The nanobody covered a patch of helices and loops on a ParB/Sulfiredoxin domain-containing protein from Rhodospirillales, a surface where acidic side chains lay beside tyrosines and aliphatic residues. All structures and effects on binding described here were a prediction model's estimates, presumably reasonable but never measured.

The target sequence was: MGIRLEERDLLDVAVEHGLKDYPFWAGAERRITDADIDRALAEERLIAPDDNRDPNTPMSAEEHAARVAWLVRHGDFRRMNLVFRNGRLCDGNHRFAACLYAGIERIRCVFMETDTVQAAAAA

The starting nanobody was: QVQLVESGGGLVQAGGSLRLSCAASGSTLSDSLVGWYRQAPGKQRELVATIRSVPVINYADSVKGRFTISRDNAKNTVYLQMNSLKPEDTAVYYCRHLPKGSLLGPSYWGQGTQVTVSS

Here is the predicted structure of the unmutated complex.
């Protein structure tokens, strides 16, 4: 498994990986918007990333927005990573959303690839 | 065509104050994210403060309590009031406009205004 660490322009890495909007989380009823995050921050509805949750109850769009709002308020963007495995964002969807919302220009990225993906991309 | 013009930079002694302005033409700032960013010599550009179309304002920890961002919609202008300035605040300050609904659309930058804080 090849691992690369790079600091990247957020919008460039988003375009390169087909990230065109806030993430759409499975089980949520809709995609979050700027207004959802605005509202969560204004109402002080913040859900920490390590909050215990029932894995059988999907988070709502409002709950996802509240987690993004927590990251905007309390996260340290200099220490955040986005993790891509074989060209897909596999960790950091809330962090990506927080960076977009906050206007963060650059972000640390971890790229993890297997040998079979590299051979196919060369074609 | 969107243009952003920063003004209000200059030389000031530590402990002093400056007010930066970002005047926009070609786009309405009232419905968008507007941010102030700064870049000191040899450092990466960093976010200082943002204001959105709702009254949601965020500051970098290093400037909280000293800097205030505000907006005058009638003048299509965003301000950064900088108080209790420190030599560490020395940088070129840039205004950035991200129009509503433009997550991966264009963002616009001003040319920057120099702020120099002498000790």
């Amino acid at each position: 498994m090849g691992i690369r660490l790079e600091e990247r322009d957020l919008l460039d890495v988003a375009v390169e990986h087909g990230l065109k909007d806030y993430p759409f989380w499975a089980g949520a009823e809709r995609r979050i918007t700027d207004a959802d995050i605005d509202r969560a921050l204004a109402e002080e509805r913040l859900i920490a990333p390590d909050d215990n949750r029932d894995p059988n109850t999907p988070m709502s769009a409002e709950e996802h927005a509240a987690r993004v709002a927590w990251l905007v308020r309390h996260g340290d963007f200099r220490r955040m990573n986005l993790v891509f495995r074989n060209g897909r964002l596999c960790d950091g969807n809330h962090r990506f959303a927080a960076c977009l919302y906050a206007g963060i220009e650059r972000i640390r990225c971890v790229f993890m690839e297997t040998d079979t993906v590299q051979a196919a991309a060369a074609a | 065509q969107v243009q952003l013009v920063e003004s209000g930079g200059g030389l000031v002694q530590a402990g002093g104050s400056l007010r930066l302005s970002c005047a926009a033409s070609g786009s309405t700032l009232s419905d968008s994210l507007v941010g102030w960013y700064r870049q000191a010599p040899g450092k990466q550009r960093e976010l200082v403060a943002t204001i959105r179309s709702v009254p949601v304002i965020n500051y970098a920890d290093s400037v909280k309590g000293r800097f205030t961002i505000s907006r005058d919609n009638a003048k299509n202008t965003v301000y950064l009031q900088m108080n209790s300035l420190k030599p560490e605040d020395t940088a070129v300050y840039y205004c950035r406009h991200l129009p509503k609904g433009s997550l991966l659309g264009p963002s616009y930058w001003g040319q920057g205004t120099q702020v120099t804080v002498s000790s």

Residues were numbered sequentially along each chain, without an antibody scheme. At the outset, the binder's CDR2 loop paired Arg52 with target Asp34 and Asp38, two CDR3 leucines rested on the target loop from Lys20 to Tyr22, and the framework reached target Glu7, Gly103 and Glu105. Each step was compared with the best design so far, called the reference.

The first step put isoleucine in place of Asp31 and serine in place of Gly101, and was computed to be favorable. Neither residue at CDR1 position 31 touched the target steadily. In CDR3, where glycine had made no lasting contact, Ser101 hydrogen-bonded to target Tyr22 and Asp34 and lay against target Leu100. These gains probably outweighed the contacts that binder Gln44 and Leu103 lost as the pose shifted. This design became the reference.

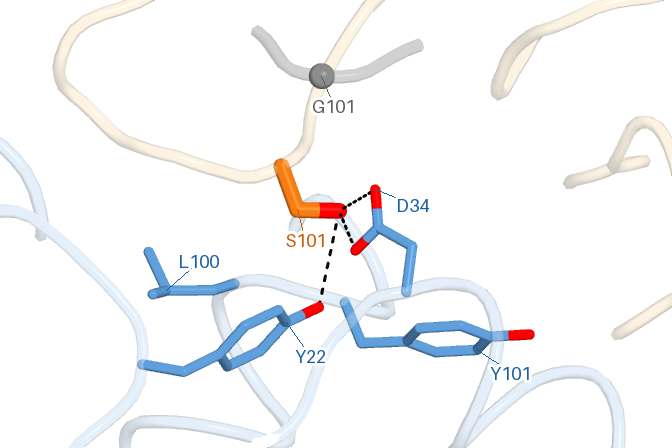
Serine (orange) in place of Gly101 (gray, overlaid on the new pose), with target Tyr22, Asp34, Leu100 and Tyr101 in blue. Only one of the repeated predictions is pictured each time, with dashes for its possible hydrogen bonds; a bond that most other predictions lack is treated as absent in the text.

With isoleucine in place of Ser53 and leucine in place of Ser101, the nanobody was predicted to bind far more weakly. Ser53, in CDR2, had only grazed target Asp38, so the likelier cause was leucine's bulk and lack of a hydroxyl beside target Tyr22 and Asp34. No reliable pose was available to confirm this.

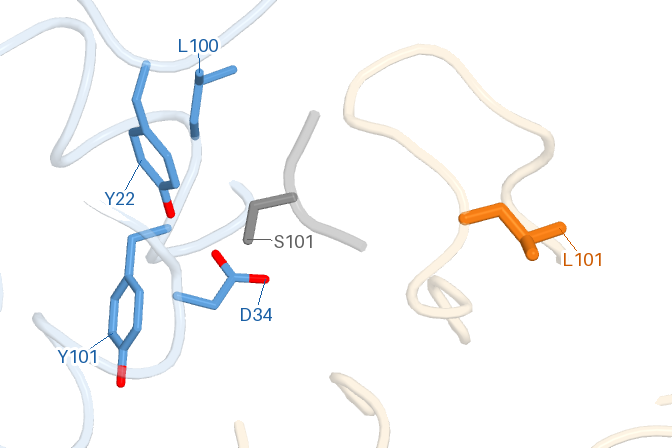
Leucine in place of Ser101, overlaid on the earlier pose beside target Tyr22 and Asp34.

Glutamine in place of Ser102 and histidine in place of Leu103 came out behind in the prediction. Both original CDR3 residues had hydrogen-bonded to the backbone of target Lys20, and the leucine had also nestled against target Leu11 and Leu100. A polar histidine plausibly suited those greasy neighbors less well, though the variant's placement was uncertain.

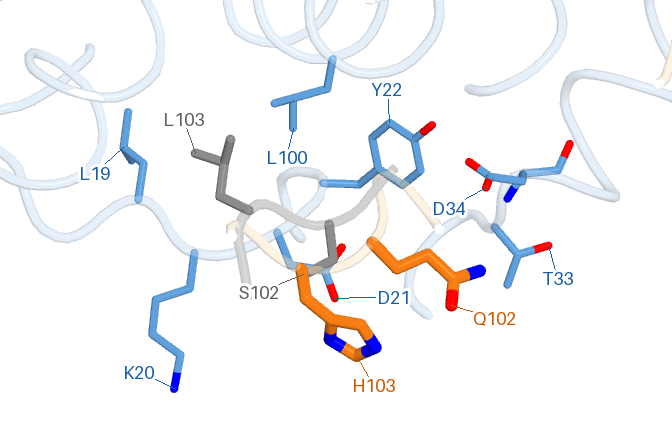
Glutamine in place of Ser102 and histidine in place of Leu103, with target Leu19 to Tyr22 and Leu100.

The next step, leucine in place of Arg52 and methionine in place of Leu104, was computed to be strongly unfavorable. Besides its salt bridges, the arginine had hydrogen-bonded to the backbone of target Tyr101, and a leucine side chain could do neither. Methionine seemed the milder swap for a residue resting on target Lys20, but no dependable complex emerged.

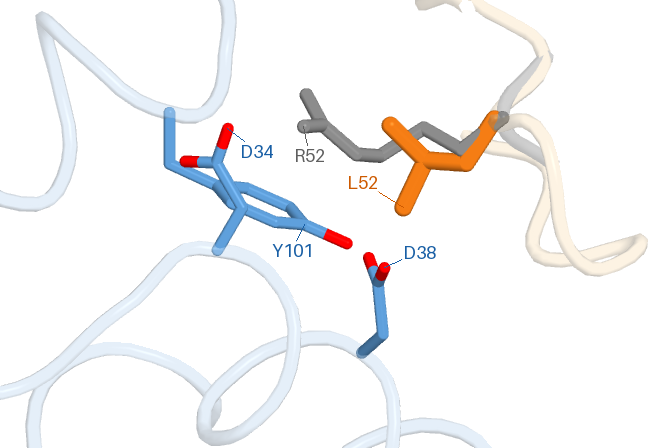
Leucine in place of Arg52, overlaid on the earlier pose beside target Asp34, Asp38 and Tyr101.

Lysine in place of both Ser101 and Ser102 gave a design predicted to bind more weakly. Positive charge might have seemed suited to target Asp21 and Asp34, but the serines had made short-range hydrogen bonds that long, flexible lysines probably could not reproduce. Where the lysines settled remained unclear.

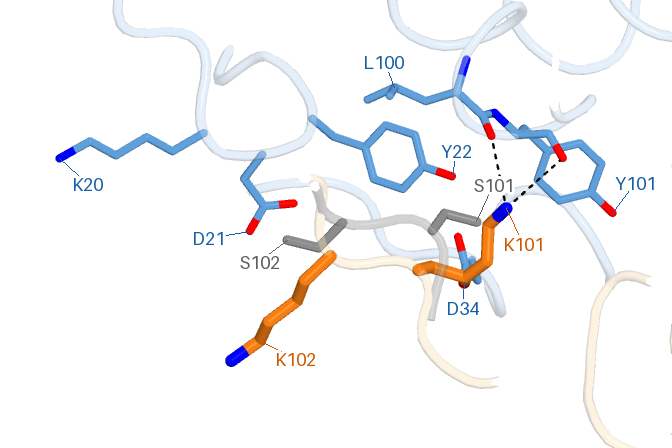
Lysines in place of Ser101 and Ser102, with target Lys20, Asp21, Tyr22 and Asp34.

Isoleucine in place of Thr50, together with tryptophan in place of Ser102, was computed to be unfavorable. The CDR2 threonine had only brushed target Ala102, whereas the serine had bonded to the backbone of target Lys20. A large indole may have crowded that loop, although without a trustworthy pose neither swap could be singled out.

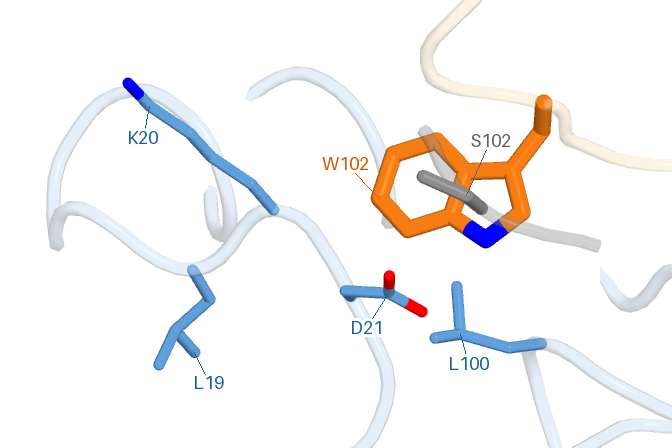
Tryptophan in place of Ser102, overlaid on the earlier pose beside target Leu19, Lys20 and Asp21.

A design carrying tryptophan in place of Arg52 and tyrosine in place of Leu104 came out far behind in the prediction. Its contacts could not be assigned. Aromatic rings offered more surface for packing, but presumably nothing to replace the positive charge facing target Asp34 and Asp38.

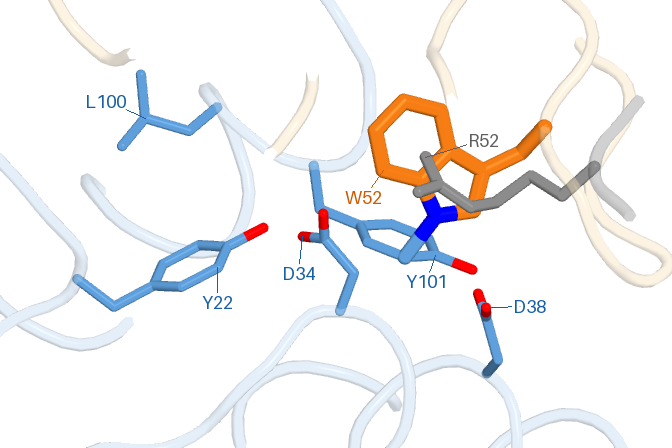
Tryptophan in place of Arg52, with target Asp34, Asp38 and Tyr101.

Proline in place of Val56 and asparagine in place of Ser101 were computed to be highly unfavorable, and left the pose unresolved. The valine had lightly touched target Asp38, Leu41 and Tyr101. Proline may have distorted CDR2, while asparagine, though able to hydrogen-bond, may have been too large for the serine's niche.

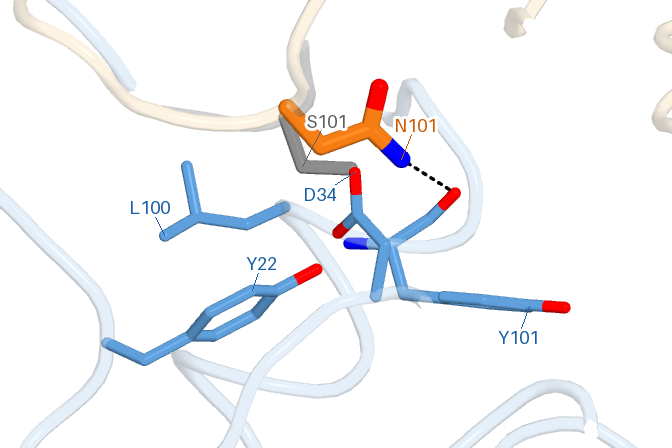
Asparagine in place of Ser101, with target Tyr22, Asp34 and Leu100.

With glutamate in place of Arg52 and serine in place of Leu104, the design was predicted to bind much more weakly. No reliable pose was found. In the old arrangement, glutamate would have faced the like charges of target Asp34 and Asp38, and serine would have offered target Lys20 little packing surface.

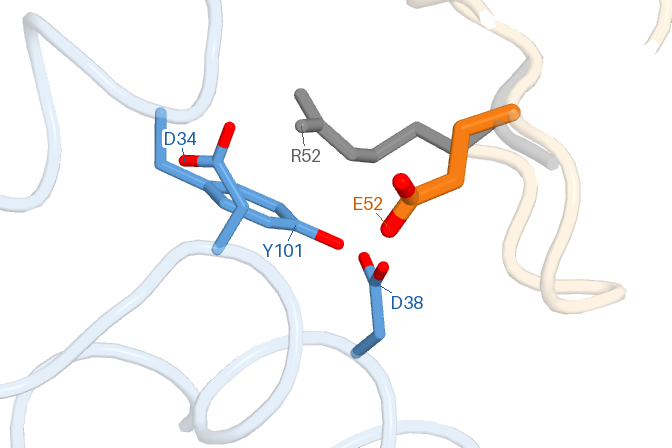
Glutamate in place of Arg52, overlaid on the earlier pose beside target Asp34, Asp38 and Tyr101.

Glycine in place of Ser101 and asparagine in place of Ser102 came out about level with the reference in the prediction. Glycine only skimmed target Tyr22 and Asp34, and asparagine leaned on that tyrosine instead of bonding to target Lys20. As the pose shifted, binder Leu103 reached target Gly103, and binder Leu104 reached target Asp21 and Leu100. New packing apparently offset the lost hydrogen bonds, and the reference stayed unchanged.

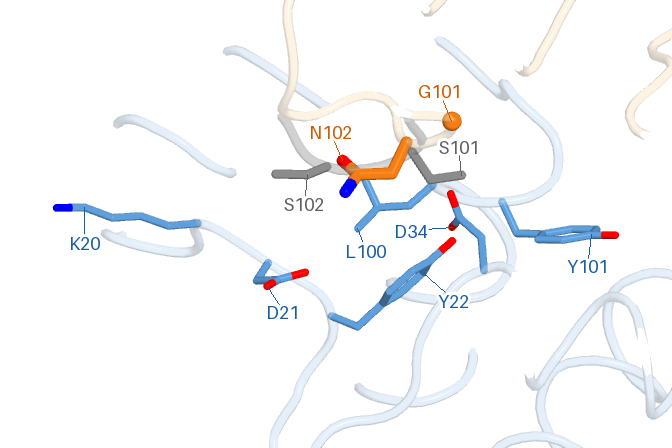
Glycine in place of Ser101 and asparagine in place of Ser102, with target Lys20, Tyr22 and Asp34.

Leucine in place of Arg52, this time with aspartate in place of Val54, was computed to be very unfavorable. The valine had rested against target Asp38, so the swaps both removed that residue's salt-bridge partner and introduced a like charge nearby. Repulsion was a reasonable inference, though the variant could not be placed with confidence.

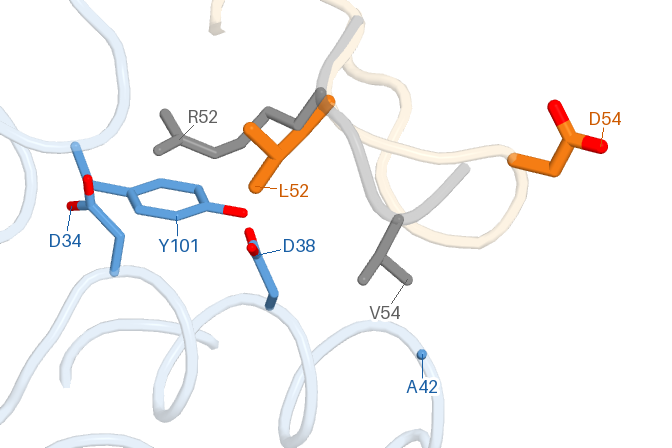
Leucine in place of Arg52 and aspartate in place of Val54, overlaid on the earlier pose beside target Asp34 and Asp38.

Isoleucine in place of both Leu33 and Ser101 fell far behind in the prediction, with no settled pose. Leu33, in CDR1, had made only glancing contact with target Tyr101 to Gly103. The more probable difficulty was a branched hydrocarbon where the serine hydroxyl had met target Tyr22 and Asp34.

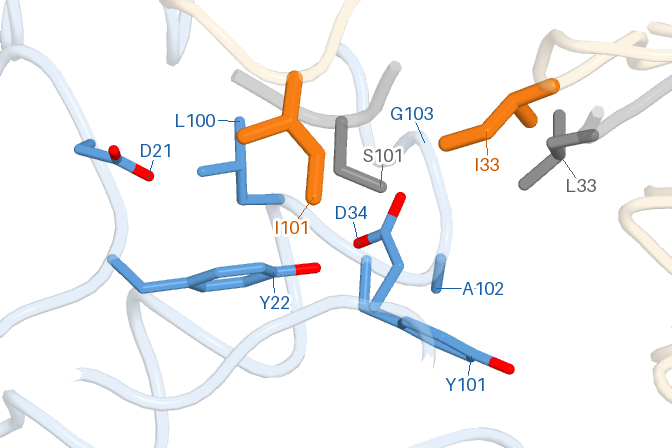
Isoleucines in place of Leu33 and Ser101, with target Tyr22, Asp34 and Leu100 to Gly103.

Phenylalanine in place of Ser101 and tryptophan in place of Leu104 yielded a nanobody predicted to bind far more weakly. Its geometry was uncertain, but the swaps removed the serine hydroxyl and added large rings where CDR3 had lain against target Lys20 and Tyr22, which suggested crowding.

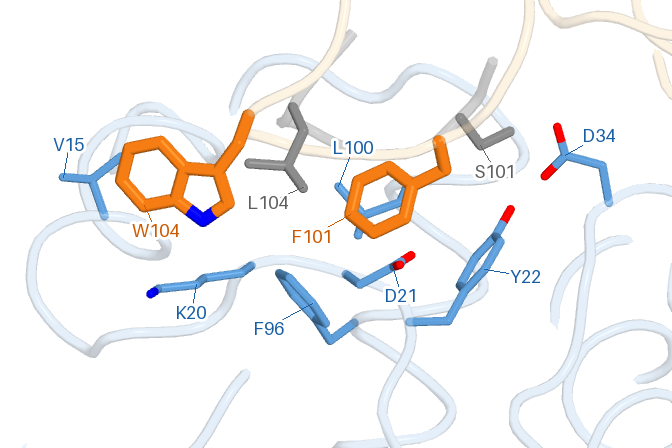
Phenylalanine in place of Ser101 and tryptophan in place of Leu104, with target Lys20, Tyr22 and Asp34.

Glycine in place of Ser102 and arginine in place of Gly105 came out ahead in the prediction. Binder position 102 gave up its hydrogen bond to target Lys20, while position 105, previously without a steady partner, formed a salt bridge with target Asp21 in a shifted pose. The charge pair probably drove the gain, perhaps helped by a more flexible CDR3. Both swaps entered the reference.

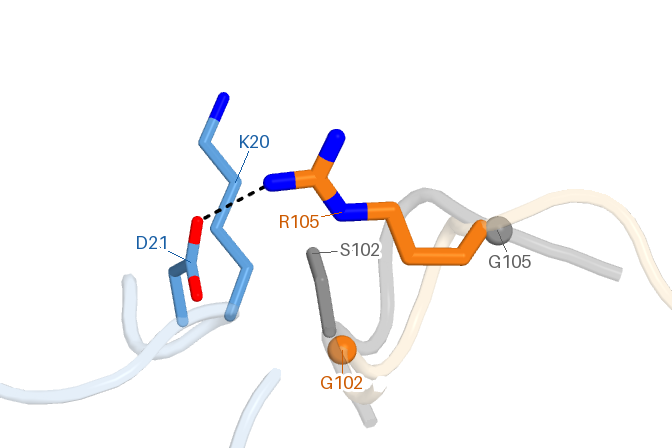
Glycine in place of Ser102 and arginine in place of Gly105, with target Lys20 and Asp21.

With arginine in place of Lys100 and valine in place of Leu103, the nanobody was predicted to bind more tightly. The lysine had scarcely reached target Asp34, whereas the arginine formed another salt bridge to target Asp21. Valine kept the packing and backbone hydrogen bond with target Lys20, but exchanged target Leu11, Phe96 and Leu100 for Ala14 and Leu19. Either the charge pairing or the repacking could have helped, and both swaps were carried forward.

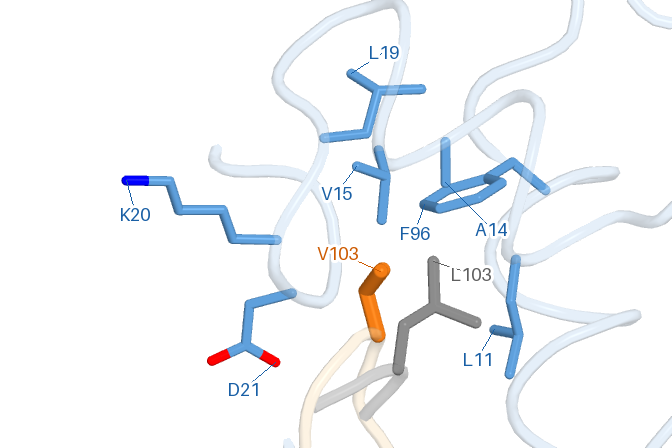
Valine in place of Leu103, with target Leu11, Ala14, Leu19, Lys20 and Phe96.

Glutamate in place of Asn58 and valine in place of Gly102 were computed to be strongly unfavorable. The asparagine had lain against target Ile104, and the glycine had just touched target Leu11, Lys20 and Leu100. Valine may have strained the CDR3 turn, or glutamate may have been repelled by target Glu105; no credible pose distinguished these possibilities.

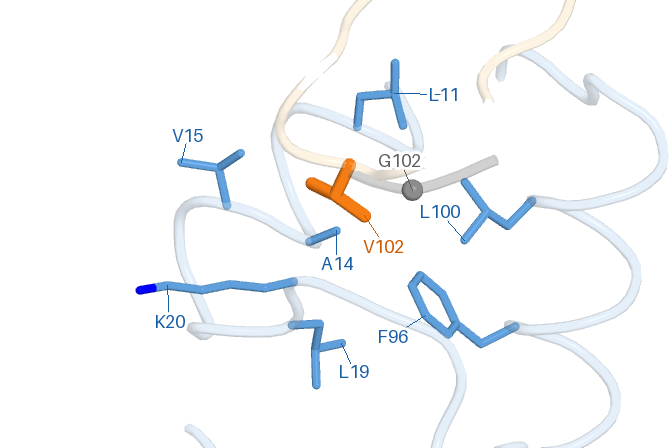
Valine in place of Gly102, with target Leu11, Lys20 and Leu100.

Asparagine in place of Leu33 and glycine in place of Val103 came out far behind in the prediction. In the reference, the leucine covered target Ala102 and Gly103, and the valine fitted against target Ala14, Leu19 and Lys20. Loss of nonpolar packing was the likely cause, although the new contacts were undetermined.

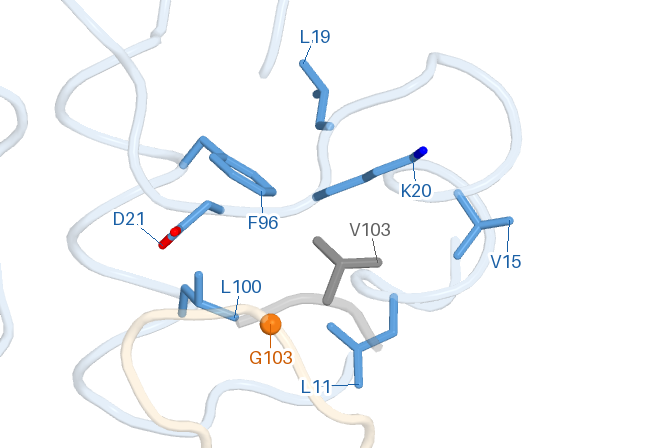
Glycine in place of Val103, with target Val15, Leu19 and Lys20.

The best design overall therefore carried Ile31, Arg100, Ser101, Gly102, Val103 and Arg105. It had a confidently modelled interface and was predicted to bind far more tightly than the starting nanobody.

Its sequence was: QVQLVESGGGLVQAGGSLRLSCAASGSTLSISLVGWYRQAPGKQRELVATIRSVPVINYADSVKGRFTISRDNAKNTVYLQMNSLKPEDTAVYYCRHLPRSGVLRPSYWGQGTQVTVSS

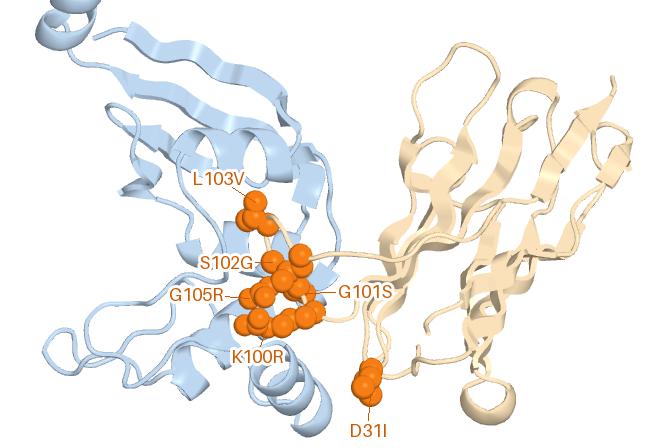
The final complex, with the target pale blue, the binder pale orange and side chains differing from the start as orange spheres.

Taken together, the predictions favored arginines facing the target's aspartates: binder Arg52 at target Asp34, and binder Arg100 and Arg105 at target Asp21. They favored a small residue at binder position 101, where serine hydrogen-bonded to target Asp34, although glycine did about as well when paired with Asn102. Glycine suited binder position 102, and aliphatic side chains at 33, 54, 56 and 103 supplied packing, supported by framework Tyr37 and Leu47 against target Glu105. Because swaps always came in pairs, each of these assignments remained an inference. The designs that fared worse in the predictions had replaced Arg52, added acidic residues in or near CDR2, enlarged position 101, put long, bulky or beta-branched residues at 102, or stripped the nonpolar side chain from 103.